Researcher: How can a small protein satisfy both the backbone hydrogen bonds of an exposed strand and the hydrophobic side chains of the helices beside it? That is the problem posed by this site on an acyl dehydratase from Eubacteriales.

The target sequence is: MGESFMNTRRPNLKKFAEIELGMELPEVKKQVTQEIINKYAHASGDMDPQHIDPEFAGQTVFKGTIAHGLLTIAYISEMMANFFKDGWYSGSAMEISFHAPVRPGDTITASGKVKTKKTSGDRGIVTCKVACTNQENASIITGTATALAEL

The starting 69-residue minibinder is: PSFPKDATFRARIRGLDGDPDRVLVSVRLRLGGRTYDIRAIAPADADEILEMFAEIDRALRAAIDADDD

A model of the two together, with the target as the first chain:
Amino acid sequence: MGESFMNTRRPNLKKFAEIELGMELPEVKKQVTQEIINKYAHASGDMDPQHIDPEFAGQTVFKGTIAHGLLTIAYISEMMANFFKDGWYSGSAMEISFHAPVRPGDTITASGKVKTKKTSGDRGIVTCKVACTNQENASIITGTATALAEL
Amino acid sequence: PSFPKDATFRARIRGLDGDPDRVLVSVRLRLGGRTYDIRAIAPADADEILEMFAEIDRALRAAIDADDD
């Protein structure tokens, strides 16, 4: 079966009609290790000793190494991308506040709940309340995230 | 970067016309009484979420380093 040279991929968006206020998104759960933190440091070039040097980090107010803040936001982005698919990439936003560090050994759960949905032109706009918590239910980050859905 | 309490991160992600594999990410980070505004081009792929954030992190580090000069 041959395809034409004009081969455009159809966007795969979550359908607006399938989304209900108060709906909970599938969670993303990650076990954060020093190995994962080190891999992110090398990939990003963010080699601040607070993240990767246990001797240095042990003498700071954090009393040990901590994950990069952006690593924890990435878990929110993963949750949003899993649910909204291309609607996360075609026009989205996040507003995130930080409350506590993530440490090696923590299990982080990203969660989200649909807060509002509205139409705008030919798109659905869906805003979720989002959070990351650790294994002790401590609040790591909170905020909102907005993605597009197919009308 | 290390984010103390009350740091805030705002981002907008939008597609690039003619490039379905990448996005433009605009970020405002409020940290330590300072505000950093950056833009980064990053992959639009769920399997590459960490690479997206690595690109954002790289851009933020460059802005922070320039501010210290």

Modeller: The binder pairs its first strand with the target's strand and lays a helix alongside. Both structures and outcomes here are computed predictions, with no laboratory measurement behind them. Each design is compared with the best so far, the baseline.

Researcher: What does Phe9Leu/Phe53Leu/Asp57Asn do? The binder's strand residue Phe9 and helix residue Phe53 both touch target Leu70 and Ile73, while its Asp57 hydrogen-bonds to target Tyr40.

Modeller: It is predicted to diminish binding sharply, and no reliable complex emerges. Losing both rings may underfill the interface, but the mutations cannot be judged separately.

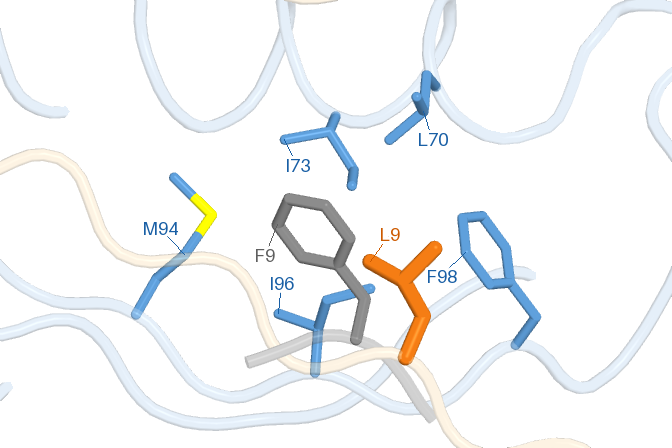
Phe9Leu, with the old side chain gray, the new one orange, and target Leu70, Ile73 and Ile96 blue. The close-ups each come from a single predicted structure, whose polar contacts are dashed; the description keeps to bonds found in a majority of the models.

Researcher: And Asp6Ser? This loop residue makes a backbone hydrogen bond with target Phe98.

Modeller: Predicted binding is greatly diminished, with no dependable placement of the binder. Serine could make the same bond, so the contacts do not explain this.

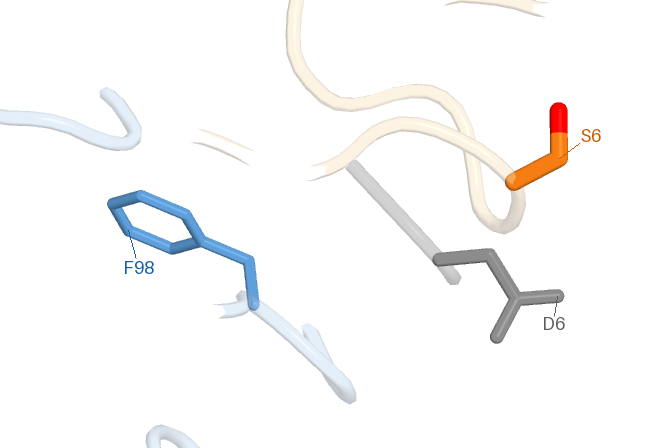
Asp6Ser beside target Phe98.

Researcher: What about Phe9Ile/Ile13Glu/Val23Leu, in the binder's strands? Phe9 meets target Leu70, Ile73 and Ile96; Ile13 meets target Trp88 and, like Val23, target Tyr89.

Modeller: These mutations are predicted to diminish binding severely, leaving the arrangement uncertain. Burying glutamate against aromatic rings may be costly, though either other change could contribute.

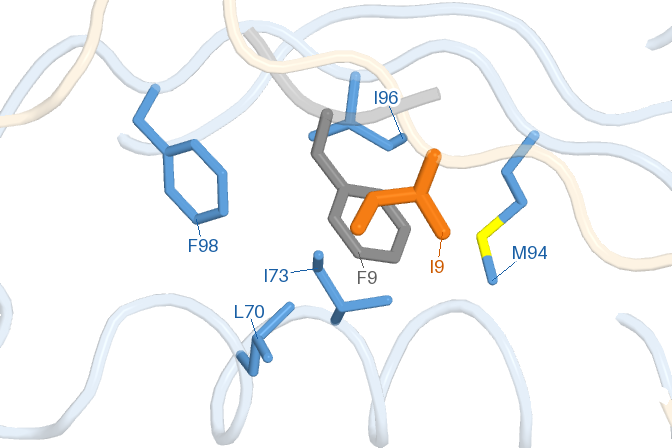
Phe9Ile among target Leu70, Ile73 and Ile96.

Researcher: Binder Ala44, in a loop, rests against target Tyr89. How does Ala44Gly fare?

Modeller: Predicted binding is about the same. Glycine only grazes that tyrosine, suggesting the methyl group adds little.

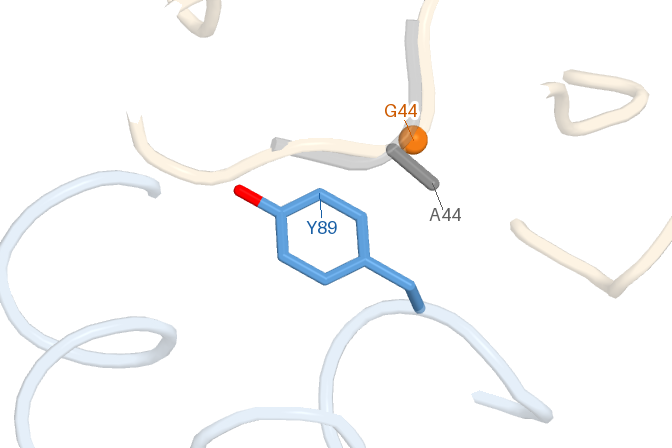
Ala44Gly beside target Tyr89.

Researcher: Consider Phe3Met/Asp45Tyr/Met52Leu. The binder's loop residue Phe3 touches target Gly69, Leu70 and Phe98. Target Tyr89 hydrogen-bonds with the binder's Asp45 backbone and touches its helical Met52.

Modeller: The combination is predicted to diminish binding. Binder Met3 loses target Leu70, and Tyr45 and Leu52 scarcely reach target Tyr89. Binder Ala46 also loses its hydrogen bond to that tyrosine, and binder Arg61 its salt bridge to target Asp46. Any of these losses could matter.

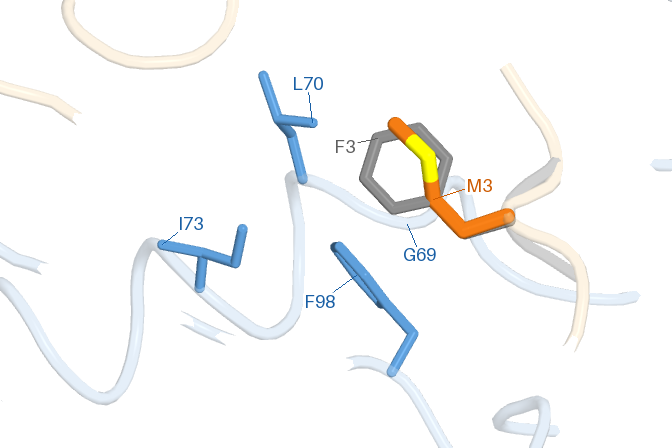
Phe3Met near target Gly69, Leu70 and Phe98.

Researcher: And Pro43Ala/Ala44Arg/Ala54Val? Binder Pro43 grazes target Tyr89, which Ala44 contacts, while the helix's Ala54 faces target Ala43 and Ser44.

Modeller: Modelled binding holds steady, so the starting design remains the baseline. Binder Arg44 adds a hydrogen bond to target Ser90, and Val54 reaches target Tyr40, without evident benefit.

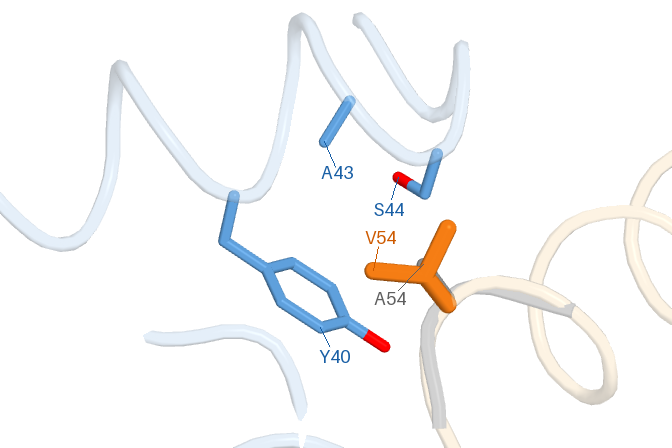
Ala54Val facing target Tyr40, Ala43 and Ser44.

Researcher: What of Ile49Ser/Arg58Lys/Arg61Lys, along the binder's helix? Ile49 touches target Ala74, Ser77 and Glu78, Arg58 hydrogen-bonds to target Ala43's backbone, and Arg61 forms a salt bridge with target Asp46.

Modeller: Together they are predicted to boost binding, and all three enter the baseline. Ser49 retains target Ala74 and Glu78, Lys58 meets target Ser44, and Lys61 touches target Gly45 and Asp46 without the salt bridge. Binder Leu50 gains target Leu71 and Tyr75, so the helix may settle better, though no single mutation can be credited.

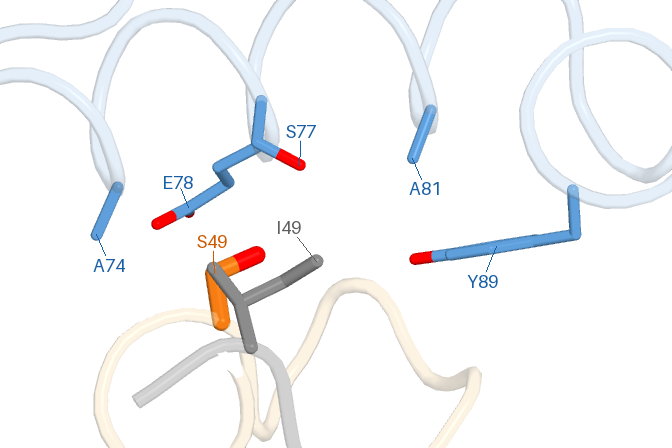
Ile49Ser near target Ala74, Ser77 and Glu78.

Researcher: How about Phe53Met? The ring lies against target Leu70, Ile73, Ala74 and Ser77, and the backbone hydrogen-bonds to target Tyr40.

Modeller: Methionine is predicted to boost binding and is carried forward. It keeps that bond and the hydrophobic contacts, leaves target Ser77 and nestles against target Tyr40. A flexible chain may fit here better than a rigid ring. Meanwhile, binder Phe3 shifts toward target His99, Ala100 and Pro101.

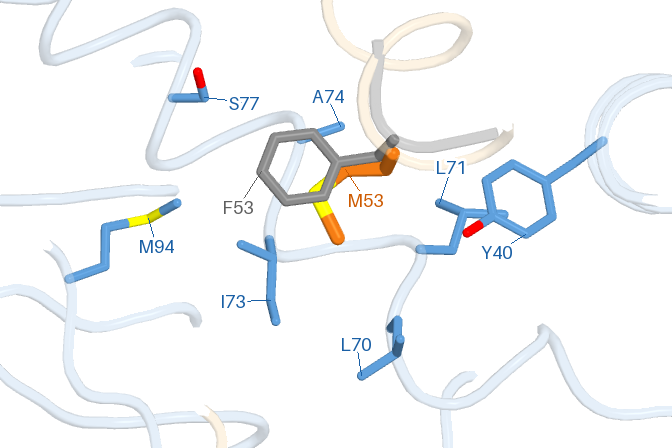
Phe53Met among target Tyr40, Leu70, Ile73 and Ala74.

Researcher: Binder Ala54 now contacts target Tyr40, Ala43 and Ser44. What does Ala54Gly do?

Modeller: Little changes in predicted binding. Those contacts fade while binder Asp57 gains target Ser44, so the methyl seems dispensable.

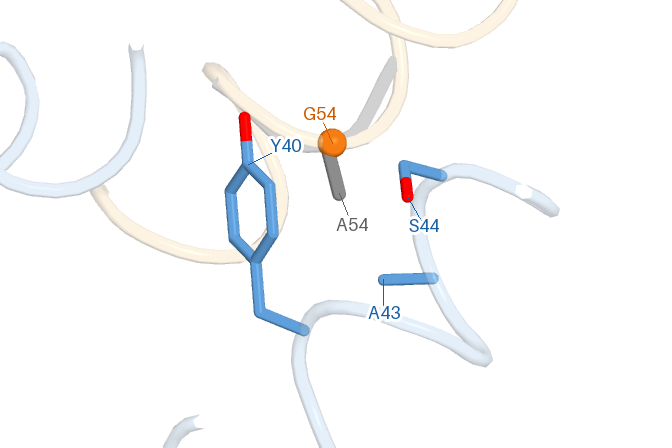
Ala54Gly facing target Tyr40, Ala43 and Ser44.

Researcher: And Pro4Arg, where the loop's proline touches target Gly69 and Phe98?

Modeller: Binding is expected to stay level. Arginine only brushes target Phe98, but binder Lys5 picks up target His99, perhaps compensating.

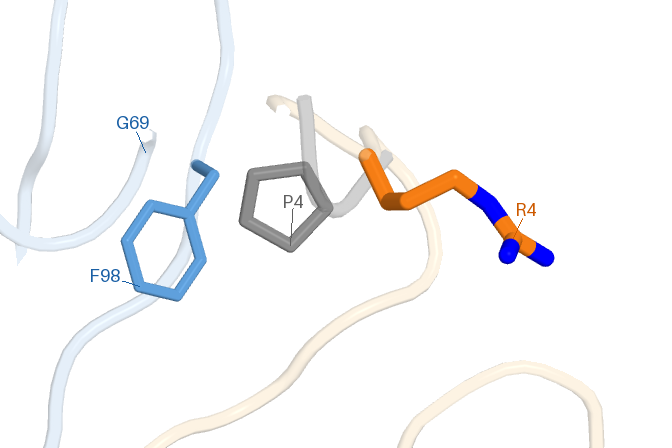
Pro4Arg near target Gly69 and Phe98.

Researcher: The binder's strand residue Gly15 pairs with target Tyr89's backbone. What happens with Gly15Pro?

Modeller: The prediction is essentially unchanged. Proline, which has no amide hydrogen, loses that bond but rests against target Ser90, possibly an even trade.

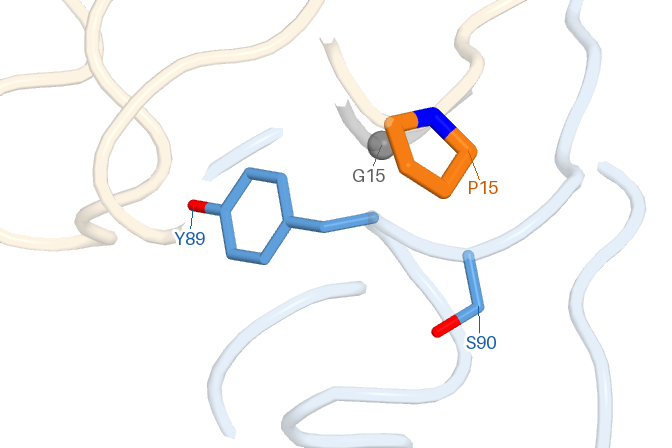
Gly15Pro beside target Tyr89 and Ser90.

Researcher: What about Phe3Leu? In the baseline, the ring contacts target Phe62, His99, Ala100 and Pro101.

Modeller: It is predicted neither to boost nor to diminish binding appreciably. Leucine settles on target Gly69, Leu70 and Phe98, while binder Pro4 loses its contacts. This loop seems to have several comparable arrangements.

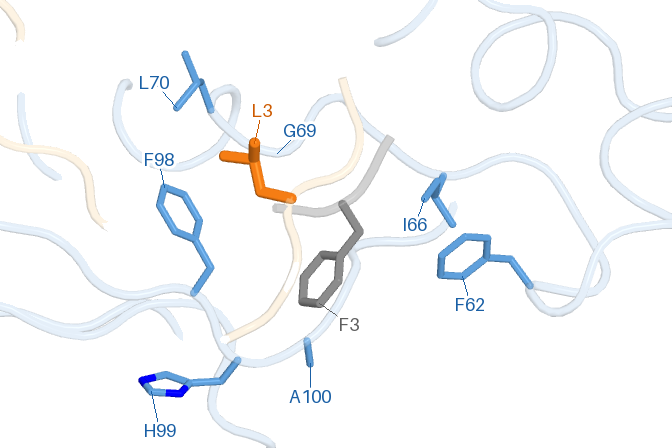
Phe3Leu among target Phe62, Gly69, Leu70, Phe98 and His99.

Researcher: Binder Asp57 hydrogen-bonds to target Tyr40, touches target Leu70 and sits near the negative target Asp46. How does Asp57Glu compare?

Modeller: Computed binding is similar. Glutamate extends to target Ser44 and His68, but keeps both the hydrogen bond and the like-charge pairing, which may explain the tie.

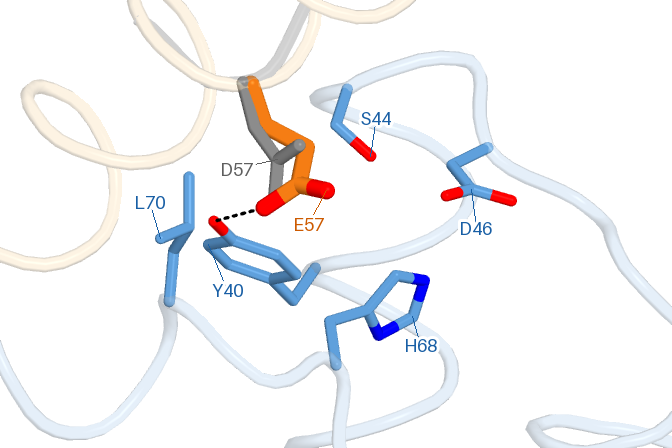
Asp57Glu near target Tyr40, Asp46 and His68.

Researcher: And Ala7Gly/Arg10Ser/Asp57Asn? Besides that aspartate, it changes binder Ala7, a loop contact with target Phe98, and the strand's Arg10, salt-bridged to target Glu95.

Modeller: Predicted binding hardly moves. Asn57 hydrogen-bonds to target Tyr40 and Asp46, and Gly7 makes only faint contact. Ser10 hydrogen-bonds to target Glu95 as binder Arg12 takes over the salt bridge. Gains and losses may cancel, and the baseline stands.

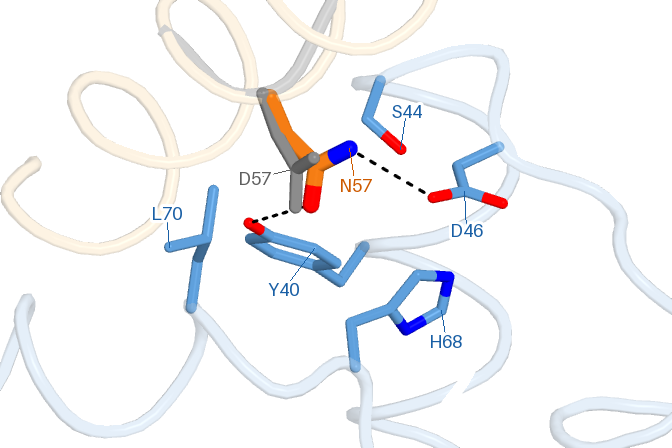
Asp57Asn near target Tyr40, Ser44 and Asp46.

Researcher: What does Phe9Asp do? The ring contacts target Leu70, Ile73, Ile96 and Phe98.

Modeller: It is predicted to diminish binding drastically, and no trustworthy complex results. A short, charged side chain probably leaves this hydrophobic patch unfilled and is costly to bury.

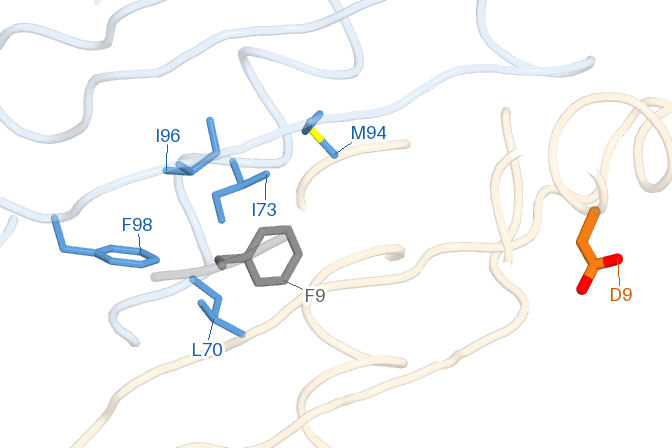
Phe9Asp, laid onto the baseline's pose, among target Leu70, Ile73, Ile96 and Phe98.

Researcher: And Arg12Asn? This strand arginine only skims target Ser92 and Ala93.

Modeller: No real change in binding is predicted. Asparagine is equally peripheral, which probably explains the tolerance.

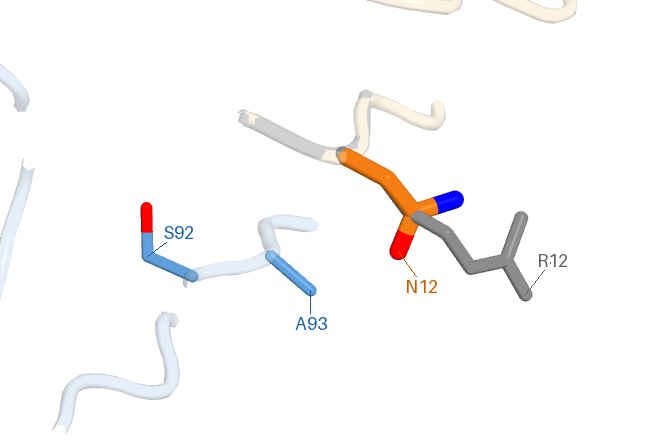
Arg12Asn beside target Ser92 and Ala93.

Researcher: How about Ala54Gln, where alanine faces target Tyr40, Ala43 and Ser44?

Modeller: Glutamine is predicted to diminish binding. It touches the same residues, while binder Phe3 shifts back toward target Gly69 and Leu70. Since glycine is tolerated, as is valine in a combination, a long polar chain may fit poorly here.

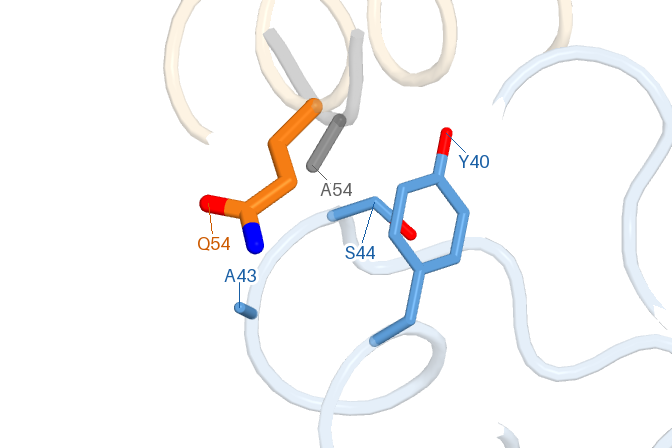
Ala54Gln facing target Tyr40, Ala43 and Ser44.

Researcher: Which design is best overall?

Modeller: Ile49Ser/Phe53Met/Arg58Lys/Arg61Lys, which is predicted to boost binding greatly over the start.

Its sequence is: PSFPKDATFRARIRGLDGDPDRVLVSVRLRLGGRTYDIRAIAPADADESLEMMAEIDKALKAAIDADDD

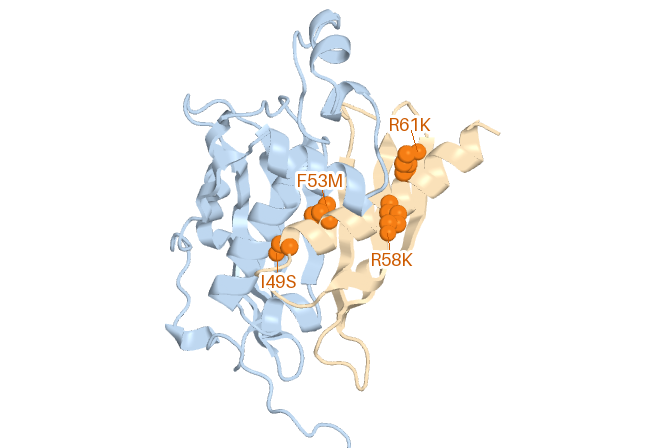
The final complex, with the target pale blue, the binder pale orange, and side chains that differ from the start as orange spheres.

Researcher: What does this target want from a binder?

Modeller: The predictions favor a strand that pairs with the backbone of target Ser92, Met94 and Ile96. On that strand, they favor binder Phe9 against target Leu70, Ile73, Ile96 and Phe98, and probably a hydrophobic Ile13 against target Trp88 and Tyr89.

On the binder's helix, they favor flexible, hydrophobic Met53, a compact residue at 54, and Ser49, Lys58 and Lys61 as a set. Every tolerated residue at binder position 57 hydrogen-bonds to target Tyr40. Binder positions 3, 4, 12, 15 and 44 allow some variation.

They disfavor serine in place of binder Asp6, glutamine at 54, and the combination that loosens the loop around target Tyr89. Every design replacing binder Phe9 has much weaker predicted binding, although only aspartate isolates that position.